Interviewer: A tyrosine sits amid the helices of this site on the S23 ribosomal protein, with binder side chains gathered around it.

The target sequence is: MHKEYQYSFEKLKVWQNARKFVLEVYQITDKFPKHERFGLIDQIRRASVSIPANIAEGSSRLSSKDQAHFTNISYSSLMEVLSHFYLALDLKYINEKIFNDLKLKIYEISNQLNSLRKSQINK

The starting minibinder, 72 residues long, is: MVTVEDVKRAAEAGDEEETYRLLVQLIRQLKRQAREDEDAMDEAFDQLFELDNIMVGNPEVFLRAAARVFGE

A model of the two together, with the target as the first chain:
């Protein structure tokens, strides 16, 4: 016997968007030079995966303070990804059009993380 | 010591270069503060998200400053 269950974090739009963003990061970095496999590619992908992972972790916490703590970590990972993509732009692994599209998505996720954190600390 | 009000004042004056400089300094302060303990981290992120809100009219400057500091 089975039922299809959906964890609370799966309903969060910010988690859904962060998950999609990770897929895009993998697609973009898949086109980076192979010598970056254990360098910039690994660093960007590790930071990007942390974004939805920390949202999910915070969702399981009982206290508002713990929930916000994991939202803070997710935000730090998001900014780390942005920093790495600035470097990717400088190295010409991505063009300005791709970078601006990424930056827009990062900005949208940052706004959603802000809203999530407000809902956590406001009860 | 740079405050959120200093950033707000520079942004309202339209001084983008000064706003960026102040943002970098303040975000560095906040990032260092966040490493001290859990309460310091909460306080630092309260201000970081307040900066994000203040800069909603010019998010490019905030994102550039944040990316610089978090990439250090």
């Amino acid at each position: 016997m089975h039922k299809e269950y959906q964890y609370s974090f799966e309903k969060l739009k910010v988690w859904q968007n962060a998950r999609k963003f990770v897929l895009e990061v993998y697609q973009i970095t898949d086109k980076f030079p192979k010598h970056e496999r254990f360098g910039l590619i690994d660093q960007i992908r590790r930071a990007s995966v942390s974004i939805p992972a920390n949202i999910a972790e915070g969702s399981s916490r009982l206290s508002s303070k713990d929930q916000a703590h994991f939202t803070n970590i997710s935000y730090s990972s998001l900014m780390e990804v942005l920093s790495h993509f600035y470097l990717a732009l400088d190295l010409k692994y991505i063009n300005e059009k791709i970078f601006n599209d990424l930056k827009l998505k990062i900005y949208e996720i940052s706004n959603q993380l802000n809203s999530l954190r407000k809902s956590q600390i406001n009860k | 010591m740079v405050t959120v009000e200093d950033v707000k004042r520079a942004a309202e004056a339209g001084d983008e270069e000064e706003t960026y400089r102040l943002l970098v300094q303040l975000i560095r302060q906040l990032k260092r503060q966040a490493r001290e303990d859990e309460d310091a981290m909460d306080e630092a992120f309260d201000q970081l998200f307040e900066l994000d809100n203040i800069m909603v009219g010019n998010p490019e400057v905030f994102l550039r400053a944040a990316a610089r500091v978090f990439g250090e």

How do the two meet?

Designer: That tyrosine is the target's Tyr75, and the binder lays its third and fourth helices across the surrounding surface. Every structure and outcome I describe is computed, and none is measured.

Interviewer: Each candidate is compared with the parent sequence, the best so far. The binder's Asp42 rests against target Lys65 and has a backbone hydrogen bond to Arg117. With leucine in place of Asp42, would the binder hold on more firmly?

Designer: Yes, it is predicted to, and leucine is carried forward. Both contacts persist, so they don't explain the gain. Perhaps a nonpolar side chain suits the hydrocarbon stretch of that lysine.

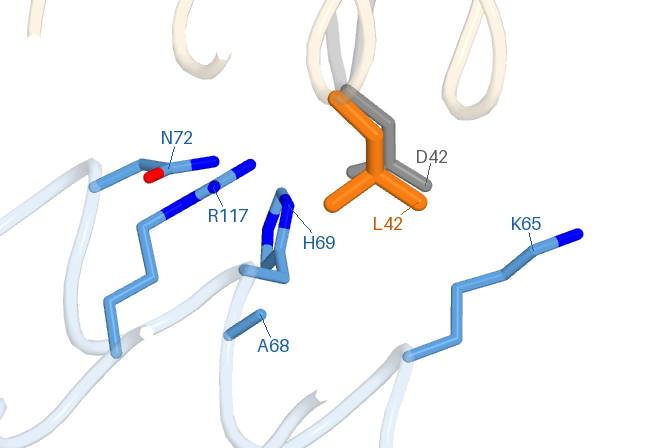
Leucine (orange) in place of binder Asp42 (gray), with target residues including Lys65 and Arg117 in blue. Dashes in these pictures mark polar contacts in a single prediction; some don't hold up in repeat predictions, and the text doesn't count them.

Interviewer: The binder's Phe45 lies against target Asn72 and Tyr75. What does asparagine in place of Phe45 do to the strength of the complex?

Designer: It greatly weakens the modelled complex, so phenylalanine stays. No reliable bound arrangement emerges. A small polar amide probably cannot replace a broad ring against the tyrosine.

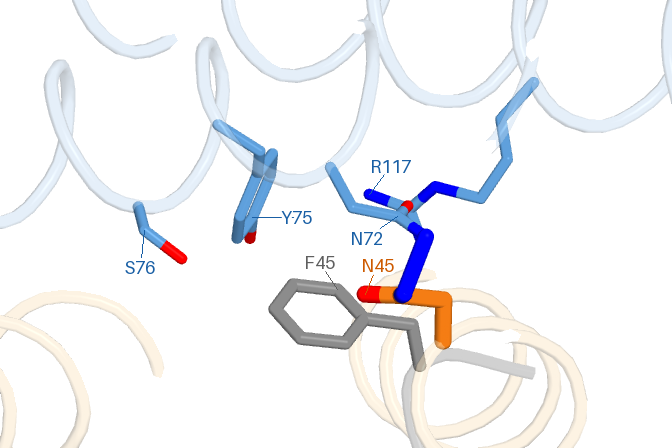
Asparagine in place of binder Phe45, with target Asn72 and Tyr75.

Interviewer: The binder's Phe62 only grazes target Tyr75. Would it bind better or worse with histidine in place of Phe62?

Designer: Better, by prediction, and histidine joins the parent sequence. It too only grazes the tyrosine, but binder Phe49 gains contact with target Leu113 and a backbone hydrogen bond to Asn114. Binder Phe70 now reaches the tyrosine, while Leu48 loses it. The benefit may come indirectly, from the helices settling differently.

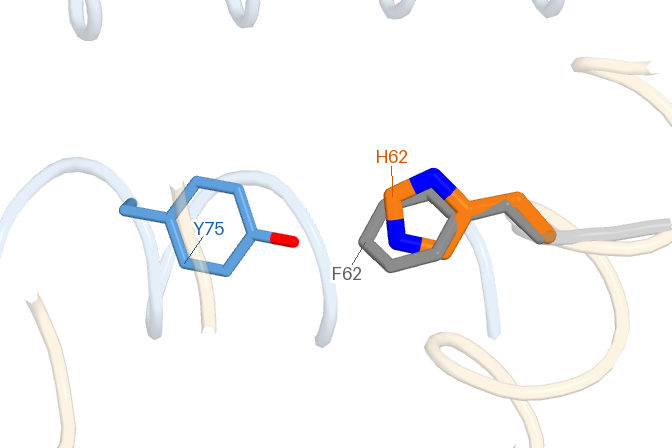
Histidine in place of binder Phe62, with target Tyr75.

Interviewer: Given that light touch on target Tyr75, what does valine in place of His62 do to binding?

Designer: It sharply weakens predicted binding, so histidine remains. The binder has no convincing placement. Histidine and phenylalanine both have flat rings, which may support the local packing in a way that short, branched valine cannot.

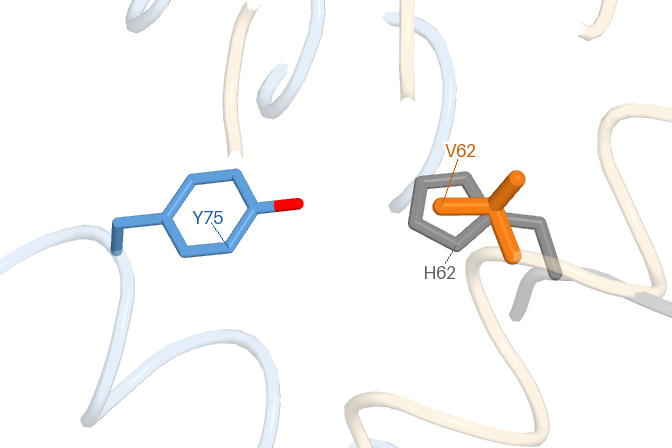
Valine in place of binder His62, with target Tyr75.

Interviewer: The binder's Leu42 touches target Lys65 and keeps the backbone bond to Arg117. Would glutamate in place of Leu42 give a firmer hold?

Designer: No, a far looser one is predicted, and leucine stays. No dependable complex forms in the model, despite those positive neighbours. With both acidic residues trailing leucine, nonpolar packing seems more useful here than an opposing charge.

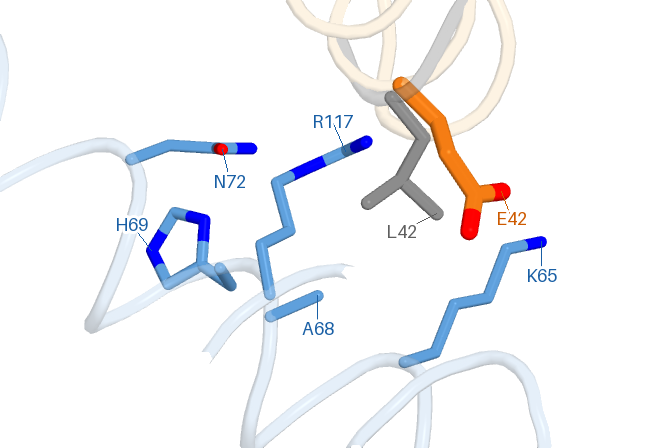
Glutamate in place of binder Leu42, with target Lys65, Ala68 and Arg117.

Interviewer: Val56, in a binder loop, just brushes target Tyr107. What does alanine in place of Val56 do to the complex's strength?

Designer: Nothing notable in the prediction, so the parent sequence keeps valine. Alanine brushes the same ring, suggesting that valine's extra methyl groups add little.

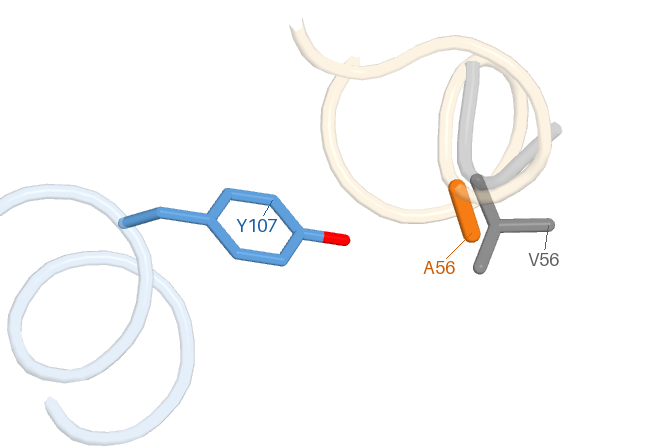
Alanine in place of binder Val56, with target Tyr107.

Interviewer: The binder's Asp52 scarcely meets target Ser110, Asn111 and Asn114, while its Leu63 presses on target Leu82 and Tyr107. Is binding better or worse with asparagine in place of Asp52 and valine in place of Leu63?

Designer: Much worse, the prediction suggests, and the pair is set aside. The binder's position becomes uncertain. Valine may be too short for leucine's hydrophobic contacts, but this candidate alone cannot separate the substitutions.

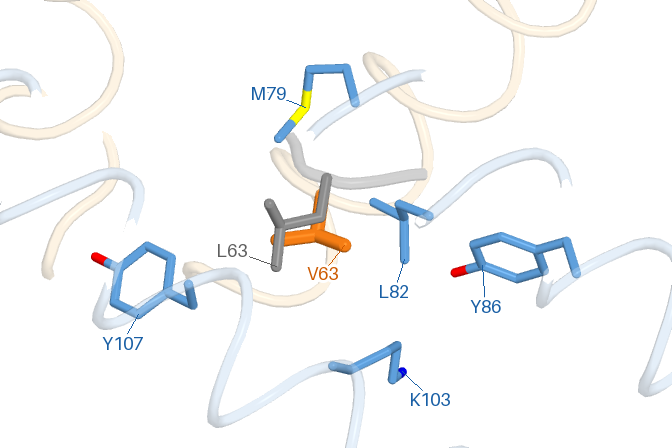
Valine in place of binder Leu63, with target Met79, Leu82 and Tyr107.

Interviewer: What does asparagine in place of Asp52 do on its own, at that loosely touching position?

Designer: It strengthens predicted binding and is kept. Asparagine hydrogen-bonds to target Ser110 and Asn111, plausibly because its amide can donate hydrogen bonds as well as accept them. Binder Glu38 also leaves target Asp66 to bond with His69, while binder Phe49 loses its backbone bond. This points to valine as the trouble in the previous pair.

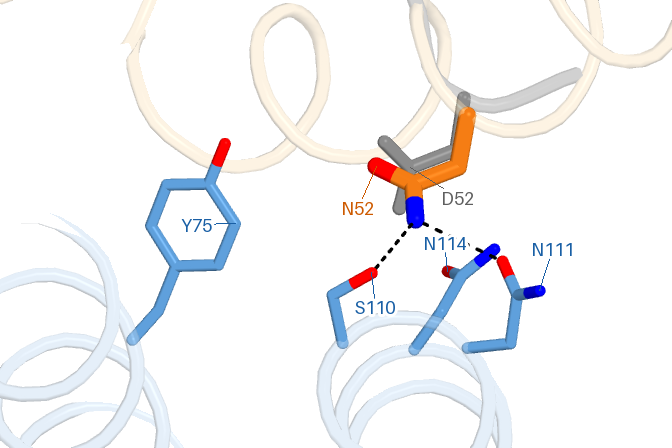
Asparagine in place of binder Asp52, with target Ser110, Asn111 and Asn114.

Interviewer: The binder's Met41 lies across target His69 and Asn72. Would leucine in place of Met41 hold the target more firmly?

Designer: No, far less firmly in the model, so the parent sequence stands. Leucine only skims target Asn72, and both it and binder Glu38 lose target His69. The position seems to need the reach of a longer, unbranched chain.

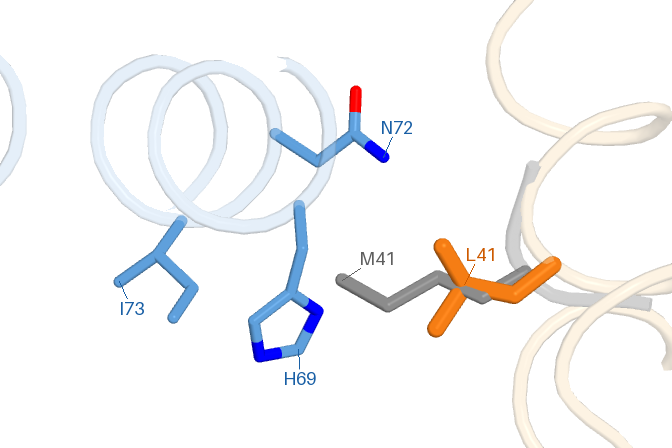
Leucine in place of binder Met41, with target His69 and Asn72.

Interviewer: The binder's Leu63 meets target Leu82 and Tyr107, and its Gly71 hardly reaches target Ser83. What do tyrosine in place of Leu63 and tyrosine in place of Gly71 do to the complex?

Designer: They are expected to weaken it severely, and neither is kept. No trustworthy binding geometry appears. Either bulky ring could crowd the interface, so the cause stays open.

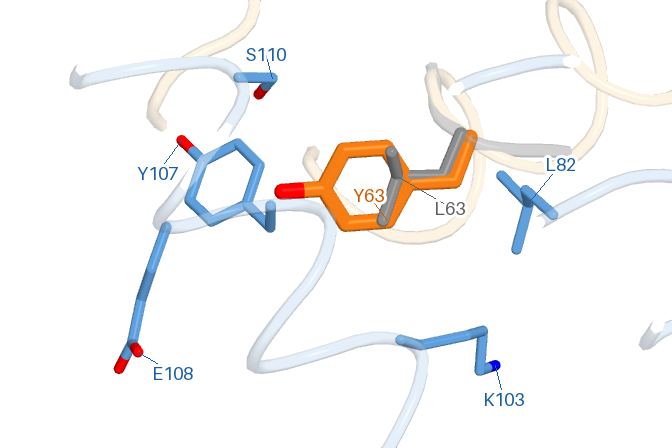
Tyrosine in place of binder Leu63, laid onto the parent's pose, with target Leu82 and Tyr107.

Interviewer: The binder's Ala66 sits against target Met79. Would binding be better or worse with glycine in place of Ala66?

Designer: Far worse, as computed, so alanine stays. The model cannot place the binder with confidence. Glycine removes the methyl group that meets methionine and tends to loosen helices, and either effect could matter.

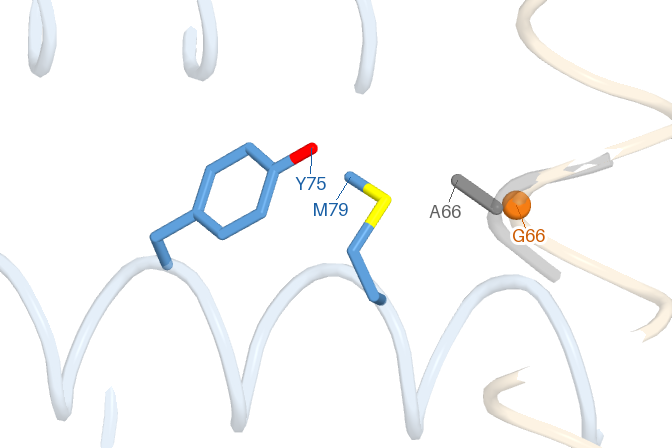
Glycine in place of binder Ala66, laid onto the parent's pose, with target Tyr75 and Met79.

Interviewer: The binder's Met41 touches target His69 and Asn72, while its Leu48 has no consistent partner. What do glutamine in place of Met41 and isoleucine in place of Leu48 do to binding?

Designer: They strengthen it in the prediction, and both enter the parent sequence. Glutamine keeps methionine's contacts and hydrogen-bonds to both partners, while isoleucine meets target Tyr75. Binder Leu42 and Leu63 pick up target Ala68 and Met79 respectively, though binder Glu38 trades target His69 for the like-charged Asp66. Glutamine's polar tip and isoleucine's shape may both help, so neither gets sole credit.

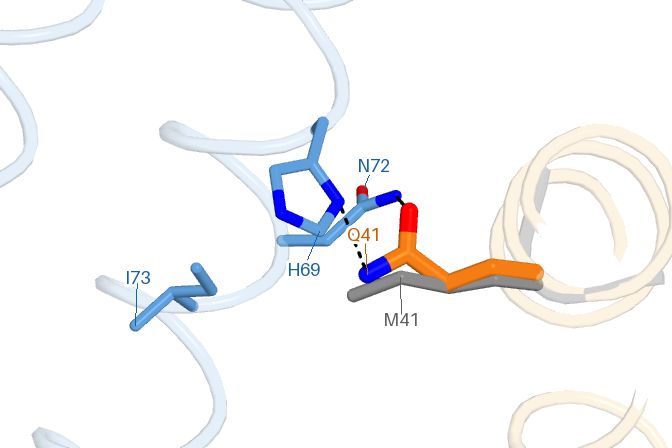
Glutamine in place of binder Met41, with target His69 and Asn72.

Interviewer: So binder Gln41 bonds to target His69 and Asn72, and binder Val56 still brushes target Tyr107. Would methionine in place of Gln41 and proline in place of Val56 tighten the hold?

Designer: No, the predicted hold is much weaker, and neither is adopted. Methionine touches both partners without hydrogen bonds, and proline still brushes the tyrosine. Binder Leu42, Asn53 and Leu63 lose their respective links to target Ala68, Asn114 and Met79. The missing bonds, a stiffened loop or both could be responsible.

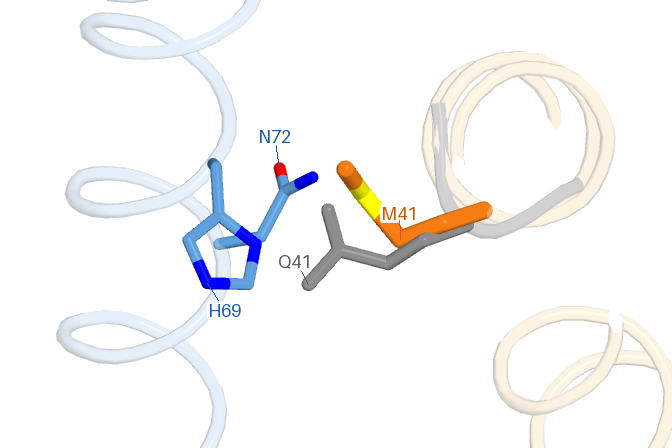
Methionine in place of binder Gln41, with target His69 and Asn72.

Interviewer: The binder's Phe70 covers target Tyr75, Ser76 and Met79. What does isoleucine in place of Phe70 do to the strength of the complex?

Designer: It lowers the computed strength greatly, so phenylalanine remains. There is no credible bound structure. Isoleucine is hydrophobic too, so the ring's breadth and reach are probably what count.

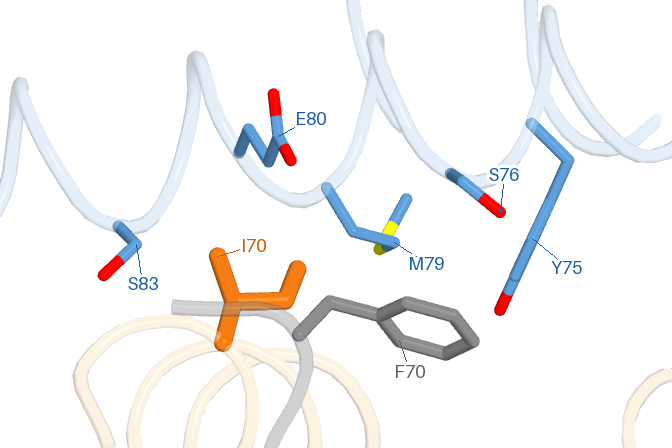
Isoleucine in place of binder Phe70, laid onto the parent's pose, with target Tyr75, Ser76 and Met79.

Interviewer: The binder's Arg64 leans on target Tyr86. Is binding better or worse with isoleucine in place of Arg64?

Designer: Much worse, by prediction, and arginine stays. Isoleucine still meets the tyrosine, but binder Gln41 loses target Asn72, and binder Asn52 loses its bond to target Ser110. Those distant losses hint at a shift of the whole binder, which the local contact doesn't explain.

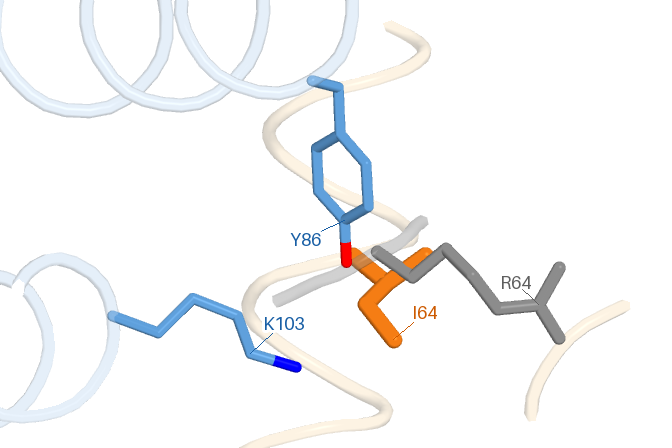
Isoleucine in place of binder Arg64, with target Tyr86 and Lys103.

Interviewer: The binder's Ile48 rests on target Tyr75, and its Pro59 on target Tyr107. What do glutamate in place of Ile48 and valine in place of Pro59 do to binding?

Designer: They weaken modelled binding drastically, and both are dropped. The complex has no well-defined arrangement. A charge against the tyrosine may be costly, or proline may be needed to shape the start of the fourth helix. The pair leaves that unresolved.

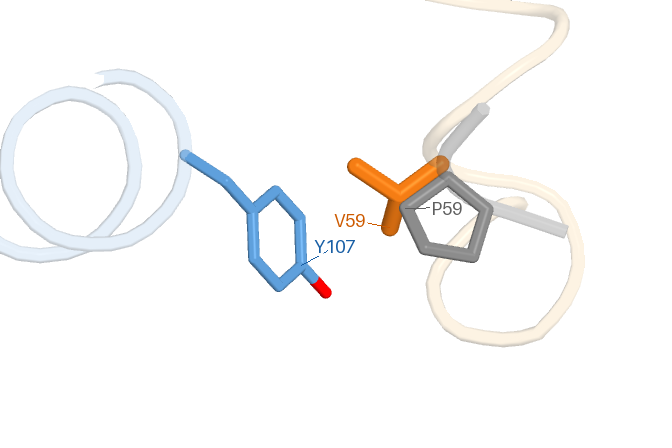
Valine in place of binder Pro59, laid onto the parent's pose, with target Tyr107.

Interviewer: Which candidate comes out best overall?

Designer: The one combining Gln41, Leu42, Ile48, Asn52 and His62. It is predicted to bind far better than the starting design, and its interface is modelled with confidence.

Its sequence is: MVTVEDVKRAAEAGDEEETYRLLVQLIRQLKRQAREDEDAQLEAFDQIFELNNIMVGNPEVHLRAAARVFGE

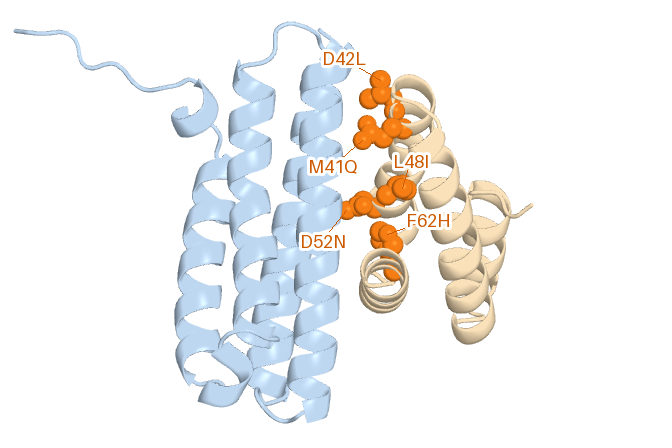
The whole final complex, with the target pale blue, the binder pale orange and side chains that differ from the start as orange spheres.

Interviewer: What does this target want from a binder?

Designer: The predictions favor a closely fitted hydrophobic centre. Binder Phe45, Ile48, Phe49 and Phe70 surround target Tyr75, while binder Leu63, Ala66 and Ala67 cover the patch around target Met79 and Leu82. Binder Pro59 and Arg64 meet target Tyr107 and Tyr86 respectively. Leucine is preferred to an acid at binder position 42, and a ring, best of all histidine among those tried, at 62.

Around that centre they favor neutral amides: binder Asn52 for target Ser110 and Asn111, binder Asn53 for target Asn114, and binder Gln41, at least alongside Ile48, for target His69 and Asn72. Binder Asp39, Asp46 and Glu60 form salt bridges with target Lys65, Arg117 and Lys103, though no candidate tests them.

On the binder, the predictions argue against giving up the rings at 45, 62 or 70, shortening Leu63, or putting leucine at 41, isoleucine at 64 or glycine at 66. Even where one hydrophobic residue replaces another, they favor keeping the reach and shape that fit the target's surface.